Designing a minibinder against MoaC

The site on this target, the cyclic pyranopterin monophosphate synthase MoaC from an unclassified Anaeromyxobacter, poses a mixed chemical problem. A helix presents nonpolar side chains flanked by arginine and lysine, and beside it lies a strand with acidic residues and an exposed backbone edge. A binder must cover the greasy surface while accommodating both kinds of charge.

All structures and outcomes here come from computer prediction, and none has been tested by experiment.

Target sequence: MKMIDVGAKPKTERVAVARGFVAMSAETVARVERGDVEKGDVLAAARLAGVMAAKKTPELVPLCHPIALSAVDVEAEPGPRGVAVSATVRTVDRTGVEMEALAAVAAACLTIYDMLKRYEKGMRIEGLELVEKKGGRSGHWRRDAGAAAAPAPTPASRGRGRARRRA

Starting binder, 81 residues: HDDDDDDDRRNRRRYLEVLEMVRRAMEELGDEGVIRVRPNRPGRDGDGRRRADFRIRWINSDDDDEQMDEINRMIRELRRQ

In silico complex, binder last:
Amino acid sequence: MKMIDVGAKPKTERVAVARGFVAMSAETVARVERGDVEKGDVLAAARLAGVMAAKKTPELVPLCHPIALSAVDVEAEPGPRGVAVSATVRTVDRTGVEMEALAAVAAACLTIYDMLKRYEKGMRIEGLELVEKKGGRSGHWRRDAGAAAAPAPTPASRGRGRARRRA
Amino acid sequence: HDDDDDDDRRNRRRYLEVLEMVRRAMEELGDEGVIRVRPNRPGRDGDGRRRADFRIRWINSDDDDEQMDEINRMIRELRRQ
């Protein structure tokens, strides 16, 4: 006679994408593009800070449990109104990585602000938000995706997914 | 011309700075995984010339000692120039 194993639930692939923006003047963007920043390479530092923060998310968000990550990608792109930041985080686990993606973007944005603040104190970190998640029982969610294929979101998630932004 | 030589020196310094930042980050992580540094799409400076930029990502890999050795080798090579 064998005991029935109540077993752990299977781990699945999970992906989360977040974004943010550091708004700044055209003159400050031009400094970034020229590489004329005394503290060093802003884009490289922001990307690295985001990578580190994703891995240290429980140190930033104490009630977030540690998750073993598979990959962290952080992008930082200058444009006419500032620097756009995004992060993609991947894992194989029982929980998603939304907080790790958000933490990565937040840290990248803080790093951009820190390195440029001597030139422009009035910069704003804006639009920190989840863009997409994949995996798990809740399936695929995207900020701008149509709702035809997805069931209504649970009440816990509804406020973040609405497209009520004017920009 | 002299502008091309100046750009090459600035780009080498930038790459060296990035590699040294990555080395410190990998030391701090205590190694689970590797941080890869790759050239990104070229940016522009004030006269439209290409400026070095770098994609940075972390992956879960067992090759952390090998990656650290490679980073140290690249740093030594860049410093010799």
């Amino acid at each position: 006679m064998k005991m029935i194993d109540v077993g752990a639930k299977p781990k699945t692939e999970r992906v989360a994408v977040a974004r943010g923006f550091v708004a700044m003047s055209a003159e400050t963007v031009a400094r970034v593009e020229r590489g004329d920043v005394e503290k060093g390479d802003v884009l490289a530092a922001a990307r690295l800070a985001g990578v580190m923060a994703a891995k240290k998310t429980p140190e930033l968000v104490p009630l977030c449990h540690p998750i073993a990550l598979s990959a962290v990608d952080v992008e930082a792109e200058p444009g006419p109104r500032g620097v756009a930041v995004s992060a993609t985080v991947r894992t194989v686990d029982r929980t998603g990585v939304e907080m790790e993606a958000l933490a990565a973007v937040a840290a990248a944005c803080l790093t951009i602000y820190d390195m440029l603040k001597r030139y422009e104190k009035g910069m704003r970190i804006e639009g920190l938000e989840l863009v997409e998640k994949k995996g798990g029982r809740s399936g695929h969610w995207r900020r701008d995706a149509g709702a035809a294929a997805a069931p209504a979101p649970t009440p816990a998630s509804r406020g973040r997914g609405r497209a009520r932004r004017r920009a | 011309h002299d502008d091309d030589d100046d750009d090459d020196r600035r780009n080498r310094r930038r790459y060296l700075e990035v590699l040294e930042m990555v080395r410190r980050a990998m030391e701090e992580l205590g190694d689970e995984g590797v941080i890869r540094v790759r050239p990104n799409r070229p940016g522009r400076d004030g006269d439209g010339r290409r400026r070095a930029d770098f994609r940075i990502r972390w992956i879960n890999s067992d090759d952390d000692d090998e990656q650290m050795d490679e980073i140290n080798r690249m740093i030594r090579e860049l410093r010799r120039q």

The binder lays its first helix against the target's helix and its second strand along the target's strand. Each variant is made from, and compared with, the best design so far, called the template. Mutations always refer to the binder.

1. Binder E28, in the first helix, rests on target M52 and forms a salt bridge with target K56. If E28D were made, would predicted binding suffer?

Result: No, it would hold steady, and the template stays. Aspartate keeps the salt bridge but loses the contact with M52, which suggests that this bit of packing is dispensable.

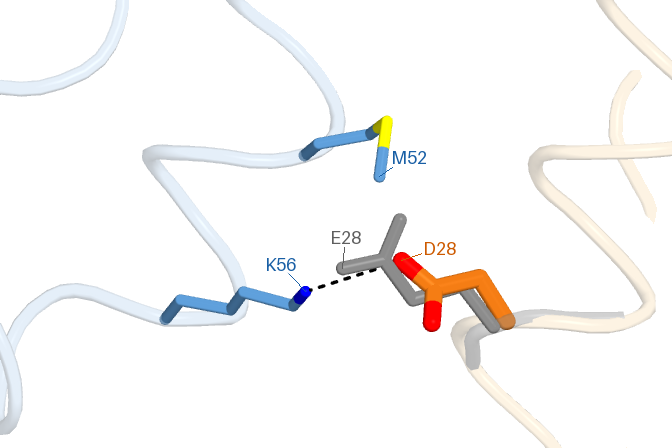
E28D beside target M52 and K56, with the old side chain in gray, the new one in orange and target residues in blue. The close-ups each come from a single predicted structure, whose polar contacts are dashed; the discussion ignores those that don't recur across predictions.

2. Binder E32, in the loop after that helix, only grazes target K55. Would E32D be a step backward in the model?

Result: No, a step forward, and this variant becomes the template. D32 forms a salt bridge with target K55, although binder I56 loses contact with target L48. The shorter side chain probably holds its carboxylate in a better place to meet the lysine.

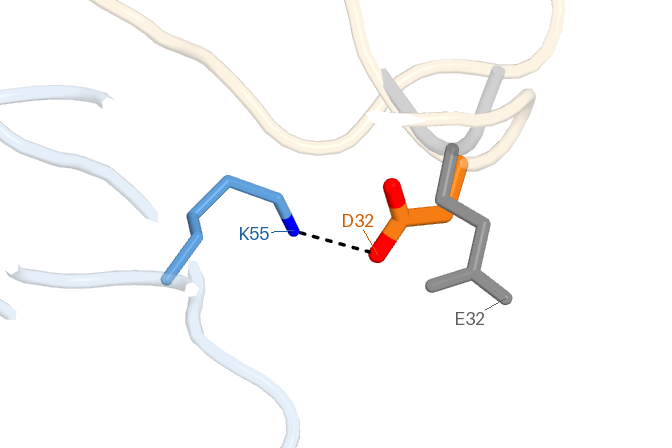
E32D with target K55.

3. Binder N40, in a loop, brushes target R47. On the second strand, R57 pairs with target D73 but sits near the like charge of target R90. Its neighbor W58 lies against target V51, K55 and L69 through V72, with a backbone hydrogen bond to V72. How does N40D+R57L+W58Y change predicted binding?

Result: It erodes binding, and the variant is dropped. D40 has no lasting contact, and L57 touches D73 without a salt bridge. Y58 gives up S70 but gains a hydrogen bond to target K55. Elsewhere, binder I56 regains target L48, while binder R51 loses its hydrogen bond to target E33. Placing leucine against a carboxylate may be costly, but no single mutation can be blamed.

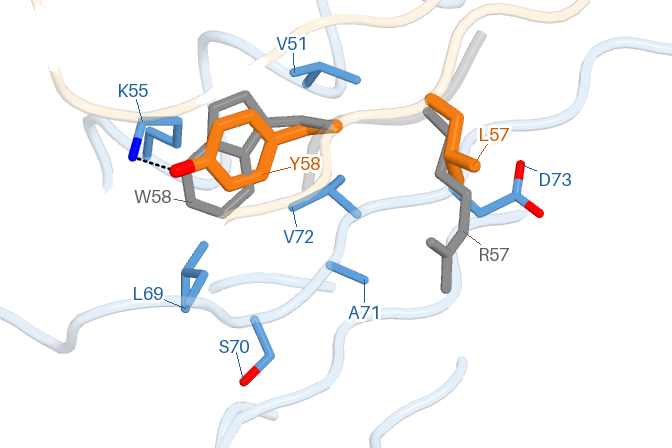
W58Y and R57L with target V51, K55, L69 through V72, and D73.

4. In the first helix, binder R14 has no stable contact in this template and M21 rests on target A45. Binder W58 spans the target's helix and strand. Is predicted binding preserved in R14T+M21K+W58K?

Result: No, it is greatly reduced, and the template stays. The model cannot place this binder with confidence, so its contacts are unknown. A plausible cause is that charged lysines replace large hydrophobic residues facing largely nonpolar surface.

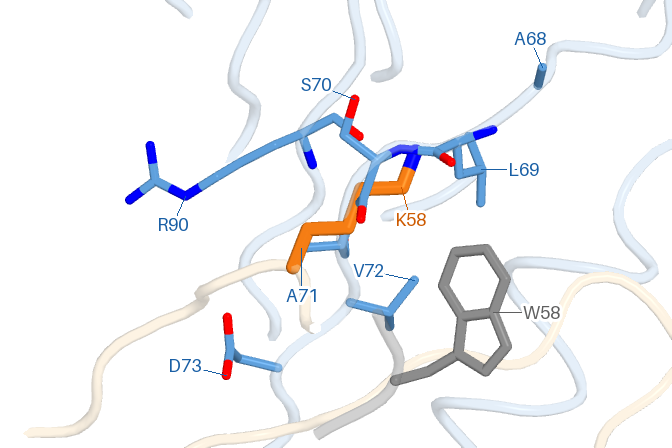
W58K, laid onto the template's pose, with target A68 through D73 and R90.

5. Binder W58 covers the patch around target V51 and V72, N60 bonds backbone to backbone with target S70, and I71 in the second helix makes no lasting target contact. If W58Y+N60K+I71L were made, would predicted binding suffer?

Result: No, it would improve, and all three mutations enter the template. Y58 keeps most of the aromatic packing and the V72 bond, adding a hydrogen bond to target K55. K60 retains the S70 bond, which needs only backbone atoms, and L71 stays out of contact. Binder D31 takes over from D32 as the partner of target K55, binder I35 reaches target V51, and binder R51 pairs with target D41. Since W58Y also appears in variant 3, tyrosine seems workable here but cannot be credited with the gain.

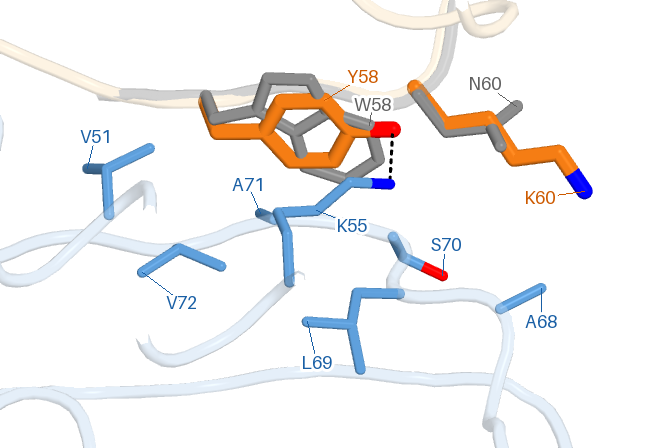
W58Y and N60K with target V51, K55 and A68 through V72.

6. Binder R57 lies against target D73 and forms a salt bridge with it. Would R57K be a step backward in the model?

Result: No, more like standing still, so arginine stays. Lysine keeps the contact but not the salt bridge. That bridge therefore seems to contribute little, and its loss alone is unlikely to explain variant 3.

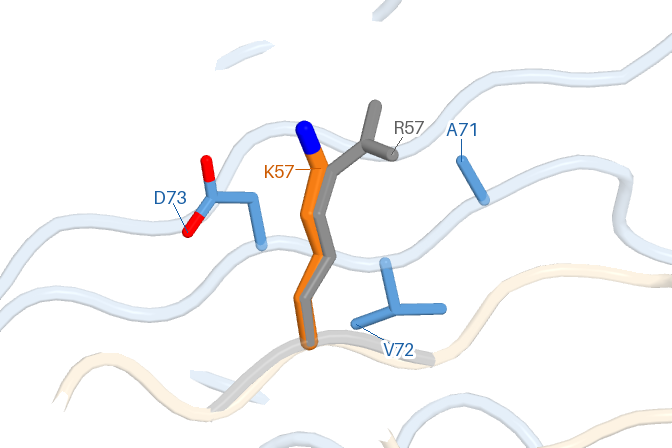
R57K with target A71, V72 and D73.

7. Binder R14 now hydrogen-bonds to the backbone of target R34, and M21 covers target A44, A45 and L48. Binder R55, on the second strand, only skims target R47, D73 and E75. What does R14E+M21G+R55Y do to predicted binding?

Result: It erodes binding severely, and the variant is discarded. E14 sits near the like charge of target D41, G21 hardly reaches L48, and Y55 finds no stable partner. The binder shifts, separating its A25 from target L48 and its R51 from target D41. Glycine removes a hydrophobic side chain and tends to destabilize helices, so M21G is a likely contributor, though charge repulsion may add to the damage.

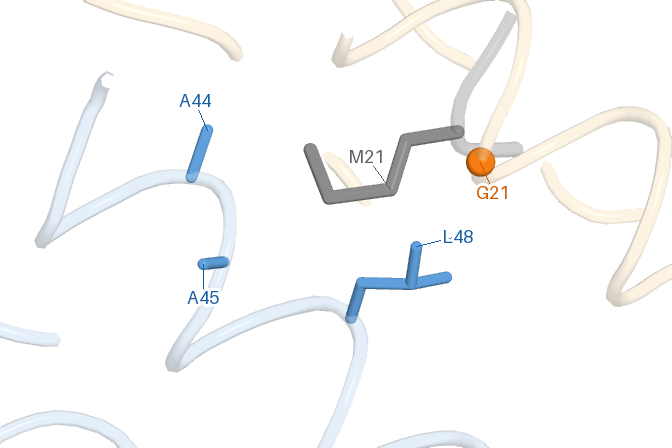
M21G with target A44, A45 and L48.

8. Binder D45, in the long loop between the strands, has no lasting target contact. Is predicted binding preserved in D45N?

Result: Yes, essentially preserved, and the template is unchanged. N45 finds no partner either, so in this setting removing the charge appears to matter little.

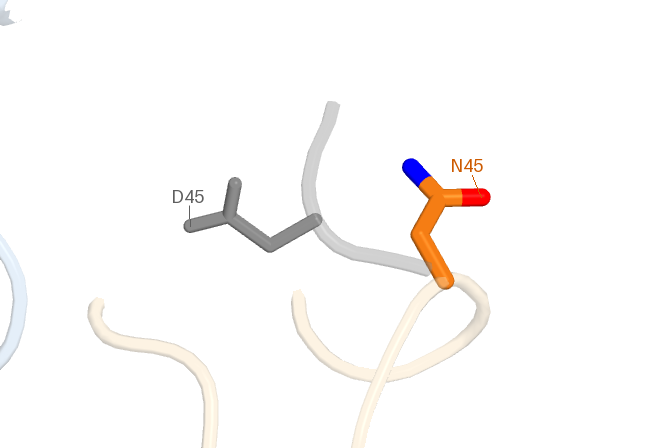
D45N, with the old binder laid onto the new pose and no target residue near enough to draw.

9. Binder D47, in the same loop, also lacks a stable contact. If D47E were made, would predicted binding suffer?

Result: No, it would hold steady, and the mutation is not kept. The longer glutamate just reaches target R34, while binder R51 stops resting on that residue. Neither change seems large enough to count.

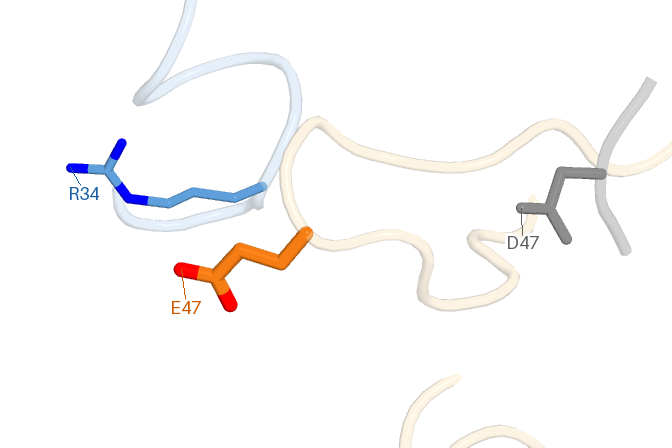
D47E near target R34, with the old binder laid onto the new pose.

10. Binder D65 sits in the second helix without a consistent target contact. Would D65E be a step backward in the model?

Result: No, it makes little difference, and the template stays. E65 keeps the charge and remains away from the target, which probably explains the indifference.

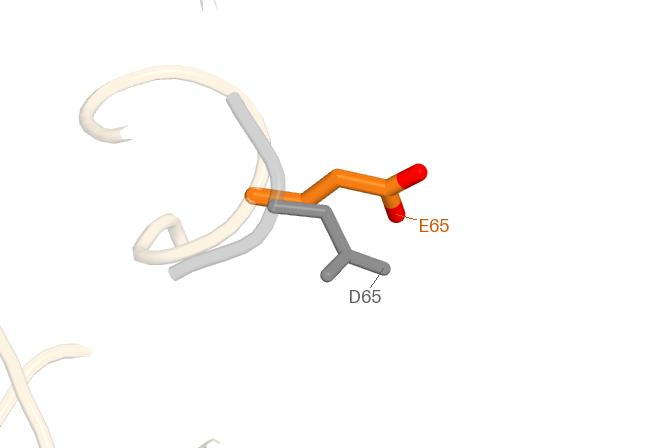
D65E, with no target residue near enough to draw.

11. Binder A25, in the first helix, nestles against target L48 and M52. How does A25N change predicted binding?

Result: It weakens binding, so alanine stays. N25 touches the same residues, but binder E28 loses target M52 and binder R51 loses its salt bridge to target D41. A new bridge from binder R55 to target E75 does not compensate. The larger, polar amide probably fits poorly against leucine and methionine, which offer it no good hydrogen bonds.

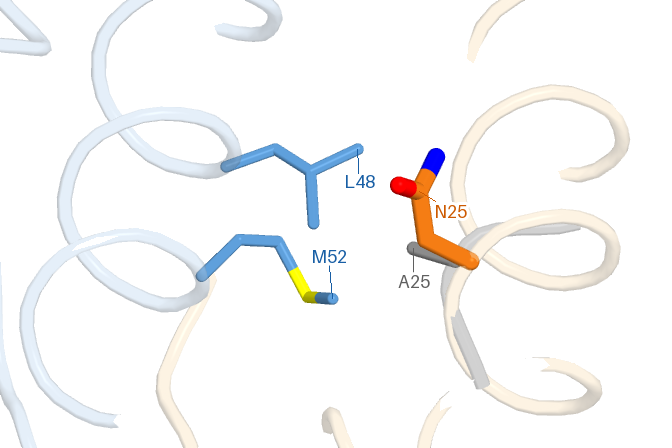
A25N with target L48 and M52.

12. In the long loop, binder R51 hydrogen-bonds to the backbone of target V32 and E33, lies against E33 and R34, and pairs with D41. Binder D53 forms a salt bridge with target R47, and binder R55 skims target R47, D73 and E75. Is predicted binding preserved in R51V+D53E+R55K?

Result: Preserved and improved, giving a new template. Binder V51 keeps only the contact with R34. E53 both pairs with R47 and lies along it, while binder I56 loses touch with that arginine. Binder K55 forms a salt bridge with E75. These gains may outweigh the lost polar contacts and the like charges now nearby, target E77 beside E53 and target R47 beside binder K55. The credit belongs to the set.

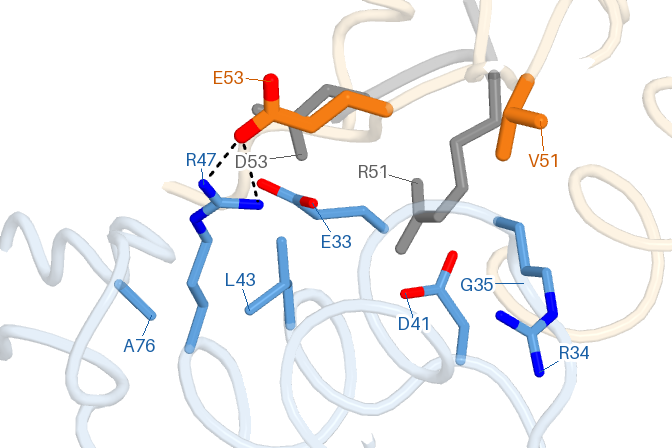
R51V and D53E with target residues including E33, R34, D41 and R47.

13. Binder E53 pairs with target R47, binder F54 hydrogen-bonds to it through the backbone, and binder K55 pairs with target E75. If E53A+F54L+K55Y were made, would predicted binding suffer?

Result: Yes, heavily, and the template stays. A53 scarcely touches R47, L54 keeps the backbone bond, and Y55 trades the E75 bridge for a hydrogen bond to target D73. Farther away, binder M21 loses target A44, binder E28 stops packing against target K56, and binder D32 replaces D31 at target K55. Losing the salt bridges to R47 and E75 together is a likely cause, though removing the phenylalanine ring could also disturb the binder's fold.

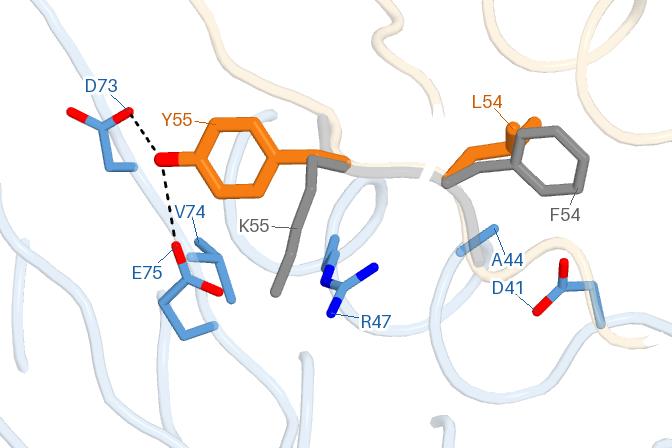
K55Y and F54L with target residues including R47, D73 and E75.

14. In the current template, binder D45 lightly touches target R34. Would D45N be a step backward in the model this time?

Result: No, a step forward, and N45 joins the template. It hydrogen-bonds to the backbone of target E33, plausibly because an amide can donate a hydrogen bond where a carboxylate cannot. The same mutation is neutral in variant 8, when binder R51 was bonded to that backbone, so R51V may have freed the spot.

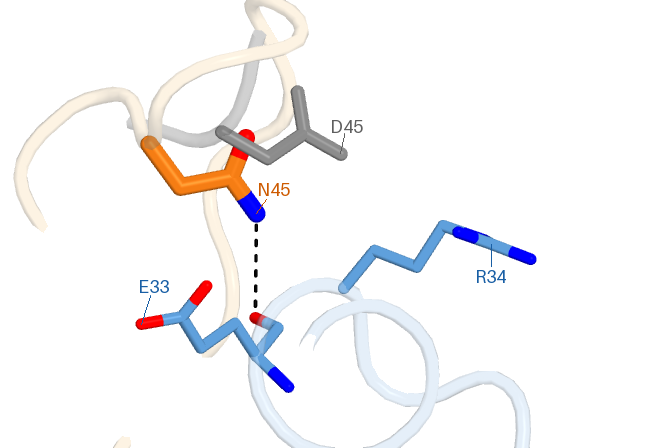
D45N with target E33 and R34.

15. Binder P39, in the first strand, makes no lasting target contact. What does P39T do to predicted binding?

Result: It erodes binding sharply, and proline stays. The model gives no reliable placement for this variant, and contacts do not explain the loss. Proline restricts the backbone and may help set the course of the long loop that follows.

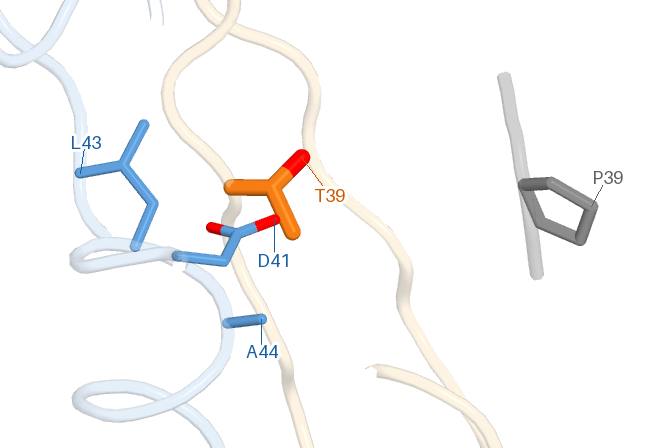
P39T, laid onto the template's pose, with target D41, L43 and A44.

16. In the long loop, binder G46 has no stable contact and D47 grazes target R34. Binder R57 pairs with target D73. Is predicted binding preserved in G46S+D47E+R57K?

Result: Yes, essentially preserved, and the template stays. S46 finds no partner, E47 still only grazes R34, and K57 touches D73 without the salt bridge. As variants 6 and 9 suggest, positions 57 and 47 seem to tolerate conservative swaps.

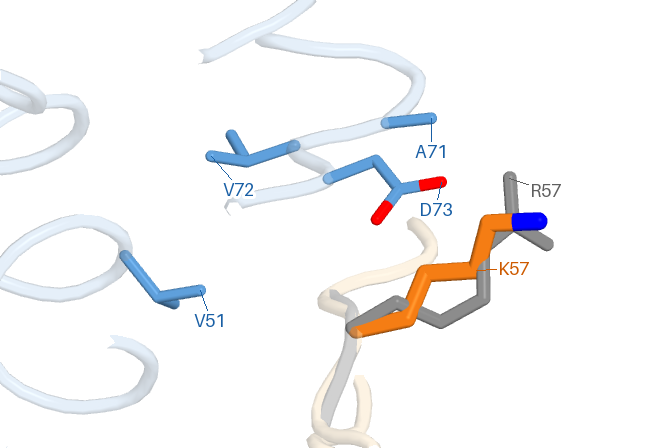
R57K with target V51, A71, V72 and D73.

The best design is variant 14, which carries E32D+D45N+R51V+D53E+R55K+W58Y+N60K+I71L. It is predicted to bind far better than the starting design, and the model is confident in its interface.

Final sequence: HDDDDDDDRRNRRRYLEVLEMVRRAMEELGDDGVIRVRPNRPGRNGDGRRVAEFKIRYIKSDDDDEQMDELNRMIRELRRQ

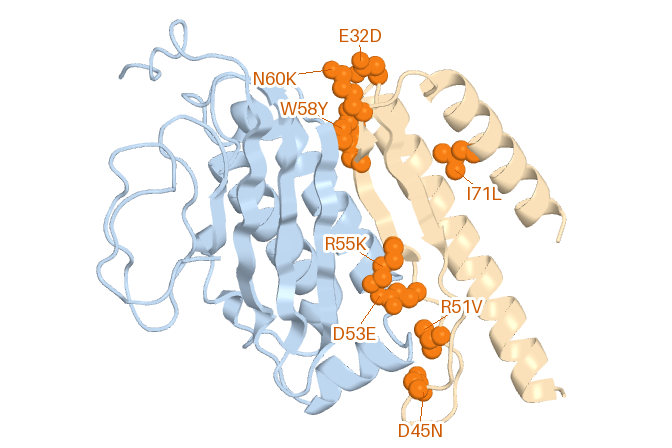
The final complex, with the target in pale blue, the binder in pale orange and side chains that differ from the start as orange spheres.

What the target wants from a binder

The predictions favor a nonpolar face over target A44, A45, L48, V51 and M52, supplied by binder V18, M21, V22, A25, L29, I35 and I56. Position 25 does better with alanine than asparagine, and position 21 probably needs hydrophobic bulk. An aromatic residue at binder position 58 spans the target's helix and strand, while backbone hydrogen bonds from positions 58 and 60 to target V72 and S70 align the strands.

Around that core, the predictions favor complementary charges: acids at binder 28, at 31 or 32, and at 53 for target K56, K55 and R47 respectively, and lysine at binder 55 for target E75. Either arginine or lysine serves at binder 57. With valine at binder 51, asparagine at 45 can reach the backbone of target E33.

The modelled losses argue against polar or charged residues on the nonpolar face, glycine at binder 21, and removing the charges at 53 and 55 together, although most of that evidence comes from combined mutations. They also argue for keeping binder P39, which appears to matter despite having no steady contact with the target.